The target was a lipocalin-like domain-containing protein from Flavobacteriaceae, and the chain used may be a single domain of it. The site was a largely hydrophobic surface formed by strands and a short helix, bordered by loops and several acidic side chains. The binder was a nanobody, numbered here sequentially along its chain rather than by an antibody scheme.

Target sequence: MKHILFLACILISVSAYSQTEKELIGKWHLIGFTTPEGNKKSIQEEFGTTEVYQIFYKDHVFVSTIGDEEYSGTWELKDNNKELEIETDDGPLRFHVVYADKKKRTISNGMLGTLEYVRAANE

Starting nanobody: QVQLVESGGGLVQSGDSLRLSCTASGRGLGIMIMGWYRQAPGKRRELVADITSEGKTLYADSVKGRFTISRDNTKDTVYLQMNSLKPEDTAVYYCNAQLIVVAAFYWGKGTQVTVSS

Predicted structure:
Amino acid sequence: MKHILFLACILISVSAYSQTEKELIGKWHLIGFTTPEGNKKSIQEEFGTTEVYQIFYKDHVFVSTIGDEEYSGTWELKDNNKELEIETDDGPLRFHVVYADKKKRTISNGMLGTLEYVRAANE
Amino acid sequence: QVQLVESGGGLVQSGDSLRLSCTASGRGLGIMIMGWYRQAPGKRRELVADITSEGKTLYADSVKGRFTISRDNTKDTVYLQMNSLKPEDTAVYYCNAQLIVVAAFYWGKGTQVTVSS
């Protein structure tokens, strides 16, 4: 019976990616931003620098930087590590984890679009 | 750093219109969510409207159909056109900018809108 083979290919593409805390901890360099409409933004043009980072600490402290400017909050992984929540004094920010491994991560937000990061060296 | 400079508040009568303006300067303006919040005496600050750099909007239910947010990226300015004003719209209106890429929020000083009956 050769007609039972075609069902297996559909199930592979969806479950590959969630973010572990161990992988998330560290410093990440923003290298890409794409709007929901598919328009890629230049990091240099938007920020006046390419030095834009997210930093995740073991104690759940979150720090982000644009050059010398620094912002802080706390982080938590939710929904079986498929959602990143960053709590700030002005409220929570929520991102869906699109892709994650030891070297690269991609997150999205419905109004903002897609953000791509690569792991950076600690300074 | 992002700075927000706003204008356009005032005293008007029920049924009148007002237009608020807010001009932004600084970094990240092309990926910034801008908008308006309001706070009436004794109440929490609440969202009125948000707009992305690409023009997507979100409105509070209480203002849908009466208020229109718009954005001119060549001037880095966001506008709130407020039509059919009600006494319930009386509040301090704050311009807000969100650079959520770095979890940063910026606020204007606020402008008073007073709607008399």

Every structure and binding outcome here was an in silico prediction from a model's assessment of the interface, not a measurement.

At the start, the nanobody's CDR1 lay against the target's helical Glu46 and Phe47, and CDR2 reached the target loops carrying Glu37 and Met111. CDR3 spread hydrophobic side chains over target residues including Ile66, Tyr71, Leu93 and Leu112. Each mutant was made from the best design so far, the incumbent, and compared with it.

The first mutant was G28Y/Y106F. In CDR1, Gly28 had shared a backbone hydrogen bond with the target's Glu46, while Tyr106 in CDR3 had packed against and hydrogen-bonded to the target's Tyr71. The mutant was predicted to bind more tightly and became the incumbent. Tyr28 lay against the target's Phe47, Ile66 and Glu69 and hydrogen-bonded to Glu69, taking over hydrophobic contacts from the binder's Arg27. Phe106 only grazed Tyr71. Tyrosine plausibly suited a greasy patch with an acidic edge, although the two substitutions were not separated.

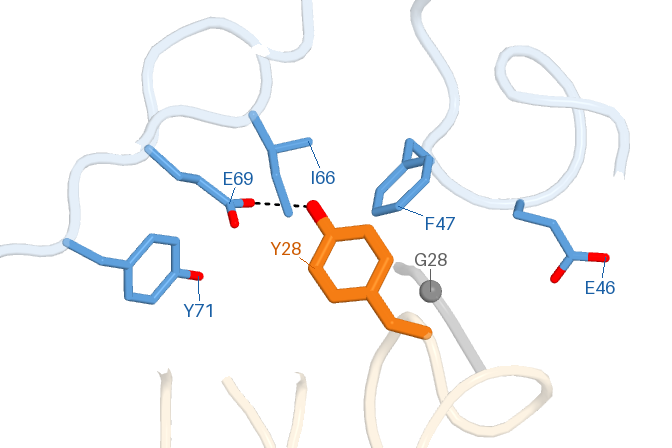
G28Y near the target's Glu46, Phe47, Ile66 and Glu69, with the old side chain gray, the new one orange and target residues blue. The close-ups each come from a single predicted structure, whose polar contacts are dashed; only those that persist from model to model count as bonds in the text.

R27K changed the CDR1 arginine that formed a salt bridge with the target's Glu69. Predicted binding was essentially unchanged, and the incumbent stayed. Lysine made the same bridge, suggesting that either positive side chain would serve.

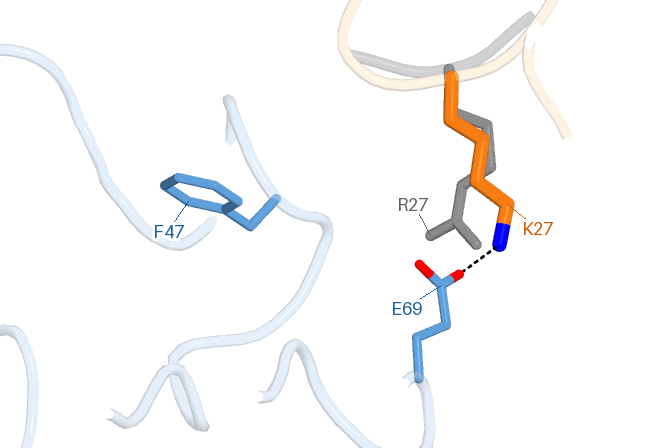
R27K beside the target's Phe47 and Glu69.

In CDR2, T57V replaced a threonine that just brushed the target's Met111. The model saw little difference, and the substitution was not kept. Valine made no lasting contact, so this position probably contributed little.

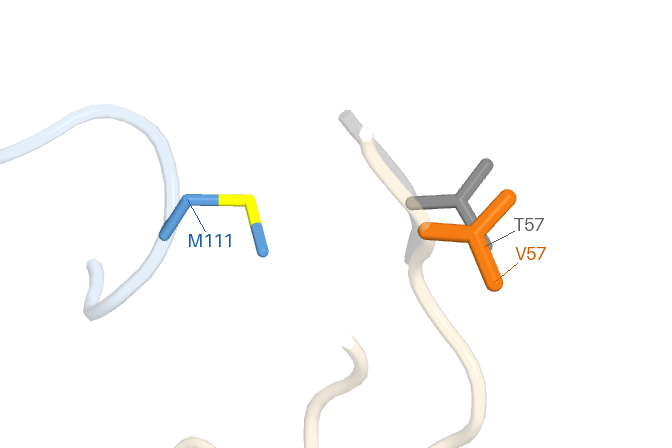
T57V and the target's Met111.

A104F enlarged a CDR3 alanine that rested on the target's Tyr71. By the model, this mutant was less likely to bind. Phenylalanine still lay on Tyr71 but found no other partner, and the binder's Lys56 gained a hydrogen bond to the backbone of the target's Gly110. These contacts did not explain the decline.

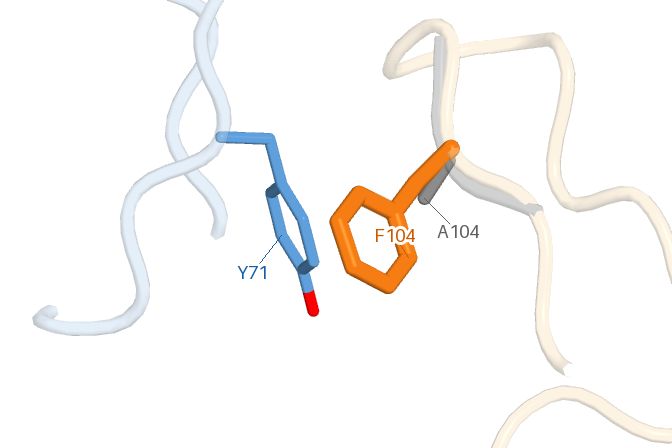
A104F next to the target's Tyr71.

L99P altered a CDR3 leucine that lightly touched the target's Phe47 and Ile66. Weaker binding was predicted. Proline had no stable contact, and its neighbours suffered: the binder's Ile100 left the target's Leu93, Val101 left Leu112, and Val102 lost its backbone hydrogen bond to Ser64. Gains elsewhere, including CDR2 hydrogen bonds, did not compensate. Leucine may have helped shape the loop, a role that proline's constrained backbone could not fill.

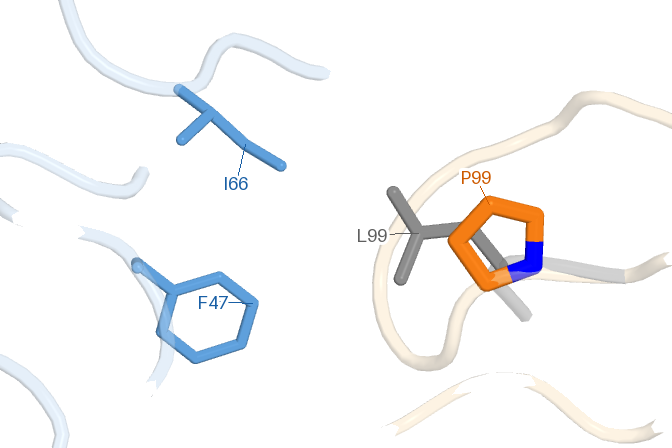
L99P with the target's Phe47 and Ile66.

D50G removed a CDR2 aspartate at the margin of the target's Met111. The mutant was predicted to bind more weakly. Glycine made no persistent contact, but so small a loss hardly accounted for the result. Added flexibility in the nanobody was one possibility.

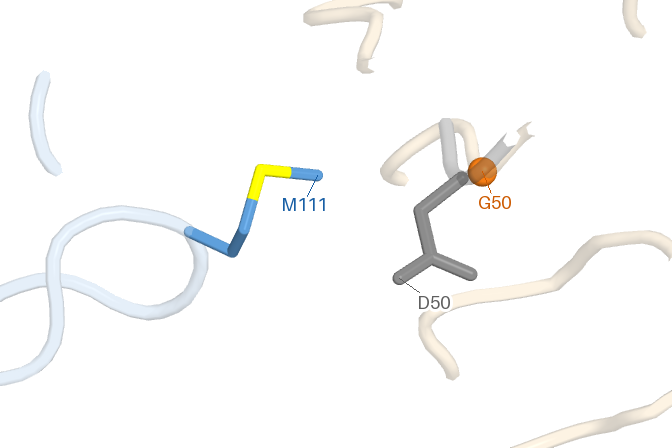
D50G and the target's Met111.

L99Y put an aromatic ring in place of the CDR3 leucine that skimmed the target's Phe47 and Ile66. This mutant was much less likely to bind, according to the model. Tyr99 did pack against Ile66, but the binder's Tyr28 lost its hydrogen bond to the target's Glu69, and Ala103 lost its contact with the target's Ile86. As with proline, the damage appeared at other residues, suggesting that leucine's shape helped position its surroundings.

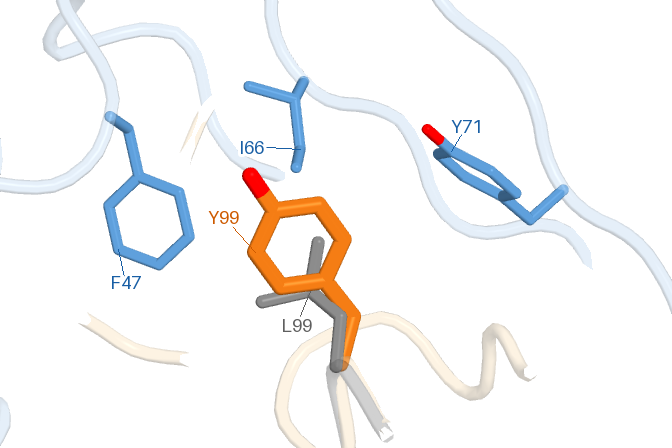
L99Y among the target's Phe47, Ile66 and Tyr71.

I31R/T52W changed both CDR1 and CDR2. Ile31 had sat against the target's Phe33, Glu46 and Phe47, and Thr52 against its Met111. Binding was predicted to be far weaker. The model could not place the nanobody with confidence, so no new contacts could be read. A charge on an aromatic patch or a bulky indole at Met111 might each have been responsible.

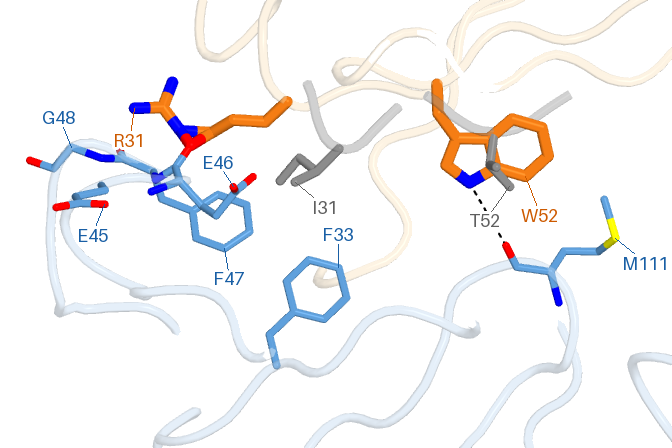
I31R/T52W with the target's Phe33, Glu46, Phe47 and Met111.

In Y28I/F106Y, the first substitution removed the tyrosine engaging the target's Phe47, Ile66 and Glu69, and the second restored a hydroxyl to the ring that grazed its Tyr71. The model judged the mutant less likely to bind. Ile28 found no stable partner, and Tyr106 did not regain its original hydrogen bond. CDR1 appeared to rearrange: Leu29 took up the target's Phe47, while Ile31 lost Phe33, Glu46 and Phe47. That pointed toward position 28, without isolating it.

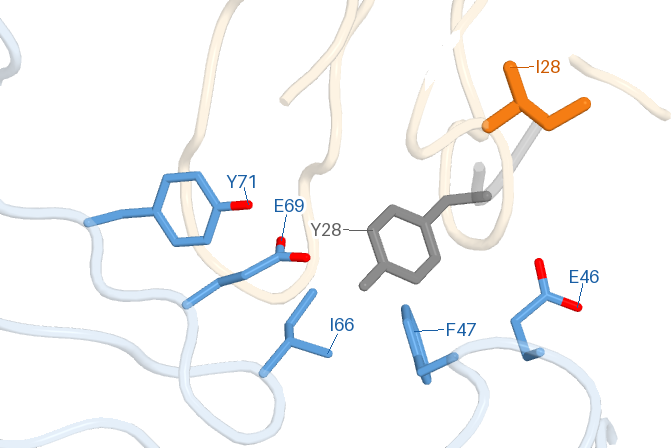
Y28I near the target's Glu46, Phe47, Ile66 and Glu69.

I33V shortened a CDR1 isoleucine that leaned on the target's Met111. Tighter binding was predicted, and this became the incumbent. Val33 packed against the target's Leu112 instead. The binder's Thr52 and Lys56 gained hydrogen bonds to the target's Glu37, and Lys56 another to the Gly110 backbone, although Ile100 and Val101 each gave up a hydrophobic contact. The smaller side chain may have let CDR2 settle closer.

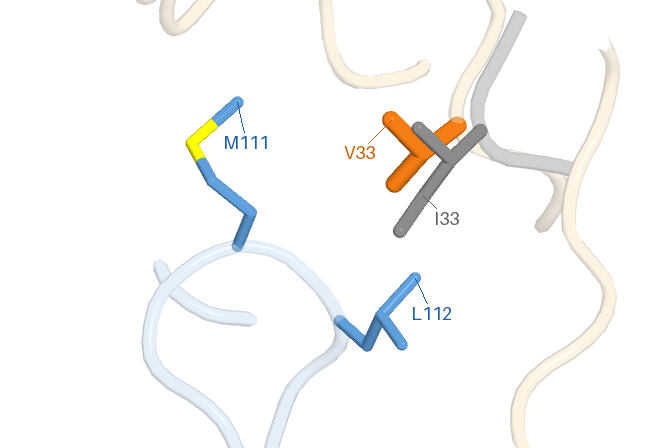
I33V beside the target's Met111 and Leu112.

R27Y exchanged the arginine paired with the target's Glu69 for a neutral aromatic. The prediction was for weaker binding. Tyrosine lost the salt bridge and made no durable contact in its place. Since lysine had been tolerated, positive charge was probably what mattered.

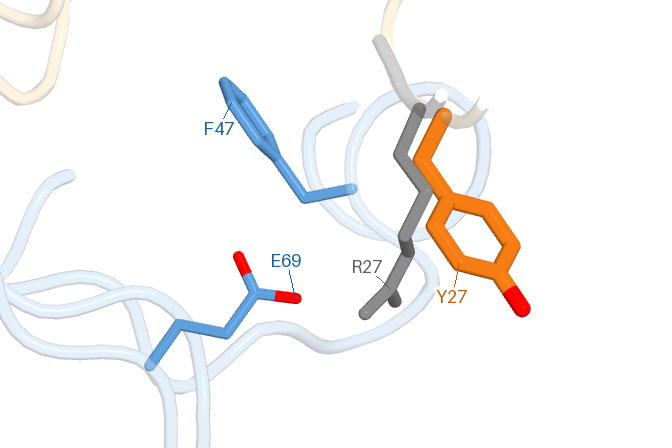
R27Y with the target's Phe47 and Glu69.

V33R replaced the valine resting on the target's Leu112. This mutant was predicted to bind much more weakly. Arginine reached both Met111 and Leu112, and the binder's Thr52 picked up the target's Pro36, but the new charge had no acidic partner. A long, charged side chain probably fitted badly in a hydrophobic spot where even isoleucine had done less well than valine.

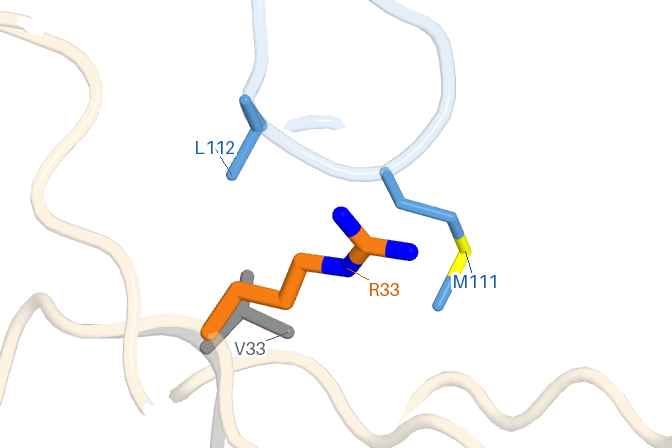
V33R against the target's Met111 and Leu112.

F105P took away a CDR3 ring that covered the target's loop from Asp90 through Gly91 and Pro92 to Leu93. The modelled likelihood of binding fell. Proline retained only Asp90. The binder's Val102 also came away from the target's Ser64 and Ile66, with the backbone hydrogen bond to Ser64 passing to Val101. Lost aromatic surface and a shifted CDR3 both likely contributed.

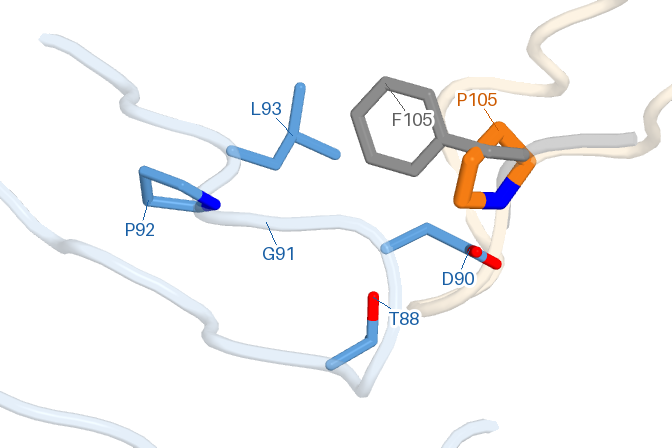
F105P by the target's Asp90, Gly91, Pro92 and Leu93.

Q98R/L99A changed adjacent CDR3 residues: Gln98 had packed on the target's Leu112, and Leu99 had brushed its Phe47 and Ile66. The model made this mutant far less likely to bind. Arg98 only skimmed the target's Leu93 and Leu112, and Ala99 had no regular contact. The loop again seemed to slip, with Val101 taking the Ser64 hydrogen bond from Val102 and Ala103 moving from the target's Ile86 to Phe62. Either the charge near leucines or the loss of Leu99 could have caused this.

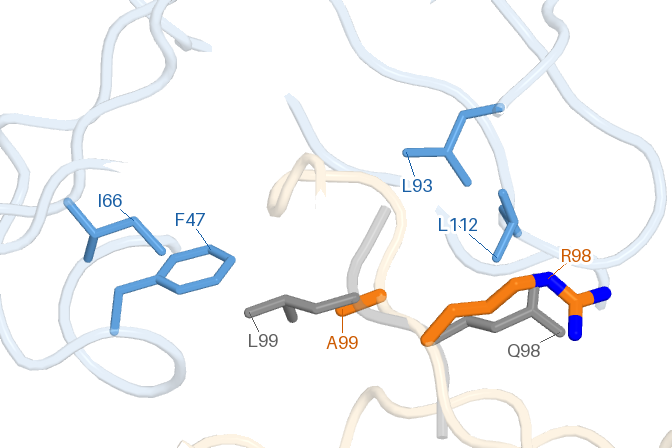
Q98R/L99A with the target's Phe47, Ile66, Leu93 and Leu112.

T52N altered the CDR2 threonine that hydrogen-bonded to the target's Glu37 and packed on Met111. The mutant was predicted to bind more tightly and took over as incumbent. Asparagine kept both interactions and added a hydrogen bond to the Met111 backbone. Its amide, with both a donor and an acceptor, seemed well suited to bridging the two target loops. Other contacts shifted too: the binder's Val101 gained a backbone hydrogen bond to the target's Gln54, while Val33 left Leu112.

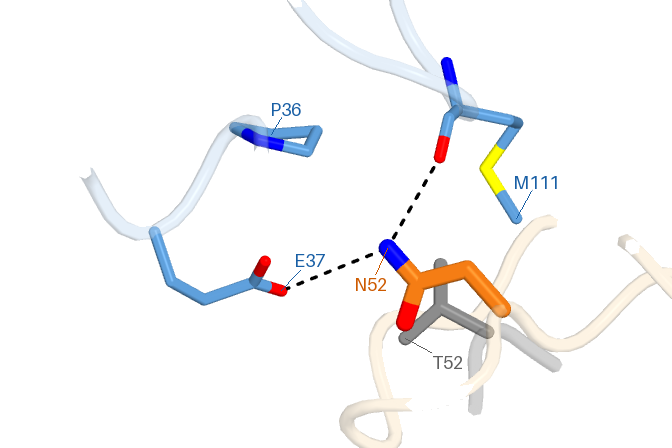
T52N with the target's Pro36, Glu37 and Met111.

I31Y enlarged the CDR1 isoleucine seated on the target's Phe33, Glu46 and Phe47. Predicted binding weakened. Tyrosine kept those partners, reached Thr35 and Pro36, and made a backbone hydrogen bond to Glu46. However, the binder's Tyr28 lost the target's Phe47 and its Glu69 hydrogen bond, and Arg27 switched from Glu69 to Asp68. The larger ring apparently gained its contacts by displacing the rest of CDR1.

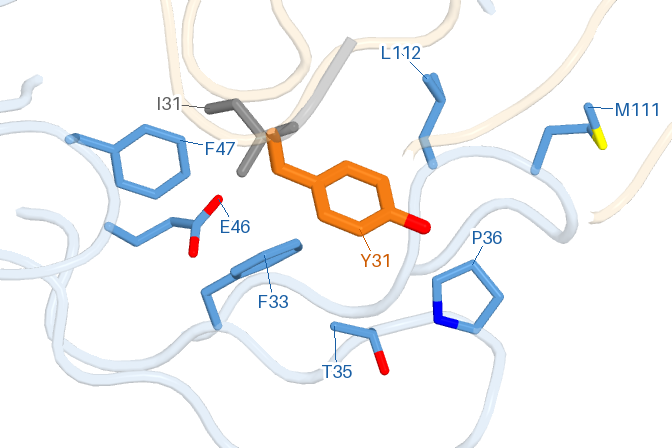
I31Y near the target's Phe33, Thr35, Pro36, Glu46 and Phe47.

K56M removed the charge from a CDR2 lysine that lay on the target's Pro36 and Met111 and hydrogen-bonded to the Gly110 backbone. The mutant was about as likely to bind, by the model, and the incumbent stood. Methionine preserved the packing without the hydrogen bond, suggesting that lysine's aliphatic stem was the useful part.

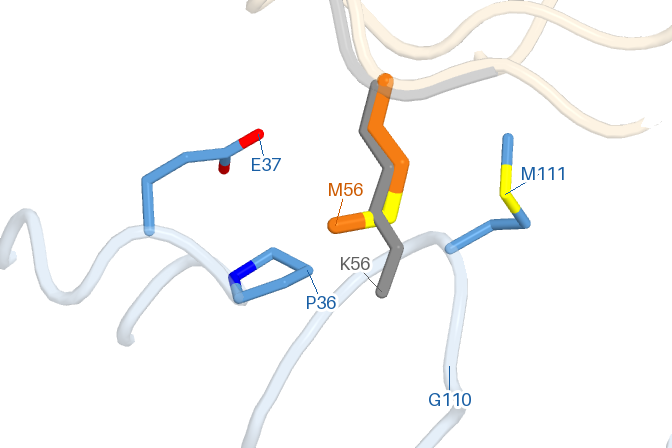
K56M with the target's Pro36, Gly110 and Met111.

Y28I/I100G removed the CDR1 tyrosine contacting the target's Phe47, Ile66 and Glu69, along with a CDR3 isoleucine lodged against its Phe95, Asn109 and Leu112. It was predicted to bind more weakly. Ile28 again had no settled contact, and Gly100 made only glancing ones. The binder's Ile31 lost its partners, as in the earlier mutant containing Y28I. Lost packing in either loop could have explained the result.

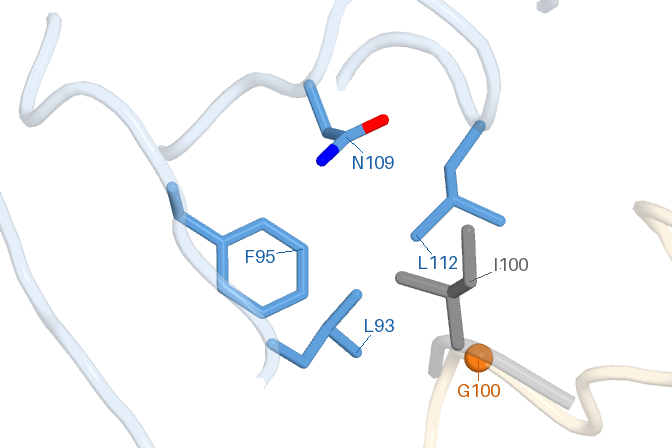
I100G with the target's Leu93, Phe95, Asn109 and Leu112.

I31V trimmed the isoleucine touching the target's Phe33, Glu46 and Phe47. Predicted binding held level, and the substitution was not adopted. Valine kept the same partners, so a compact branched side chain appeared sufficient.

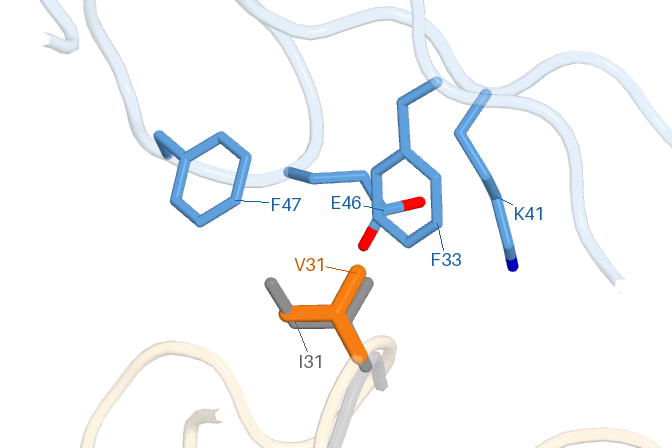
I31V beside the target's Phe33, Glu46 and Phe47.

The best design overall carried G28Y/I33V/T52N/Y106F. It was predicted to bind far more tightly than the starting nanobody, with a confidently modelled interface.

Final nanobody: QVQLVESGGGLVQSGDSLRLSCTASGRYLGIMVMGWYRQAPGKRRELVADINSEGKTLYADSVKGRFTISRDNTKDTVYLQMNSLKPEDTAVYYCNAQLIVVAAFFWGKGTQVTVSS

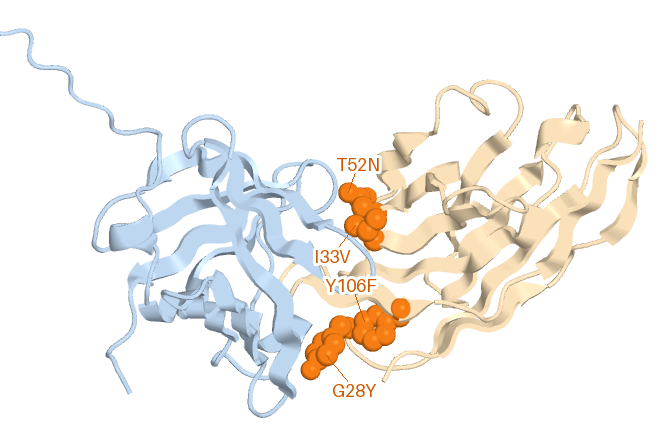
The final complex, with the target pale blue, the binder pale orange and the side chains that differ from the start as orange spheres.

For this target, the predictions favored a CDR1 with a positive residue at 27 facing the target's Glu69, and a tyrosine at 28 spanning Phe47, Ile66 and Glu69, though that tyrosine was never tested alone. They favored isoleucine or valine at binder position 31, against the target's Phe33 and Phe47, and valine at 33, near Met111. In CDR2, they preferred asparagine at 52 to link the target's Glu37 with the Met111 backbone, and aspartate over glycine at 50. Either lysine or methionine served at 56.

In CDR3, the predictions favored keeping Leu99, Ala104 against the target's Tyr71, and Phe105 over its Asp90 and Leu93. The binder's Ile100, Val101 and Val102 supplied hydrophobic packing, the valines adding backbone hydrogen bonds to the target's Gln54 and Ser64, but none was tested individually. The model disfavored aromatic rings at binder positions 27, 31, 99 and 104, proline at 99 and 105, and arginine at 33 beside the target's hydrophobic Met111 and Leu112. Extra contacts were no guarantee of tighter predicted binding, particularly when neighbouring residues lost theirs.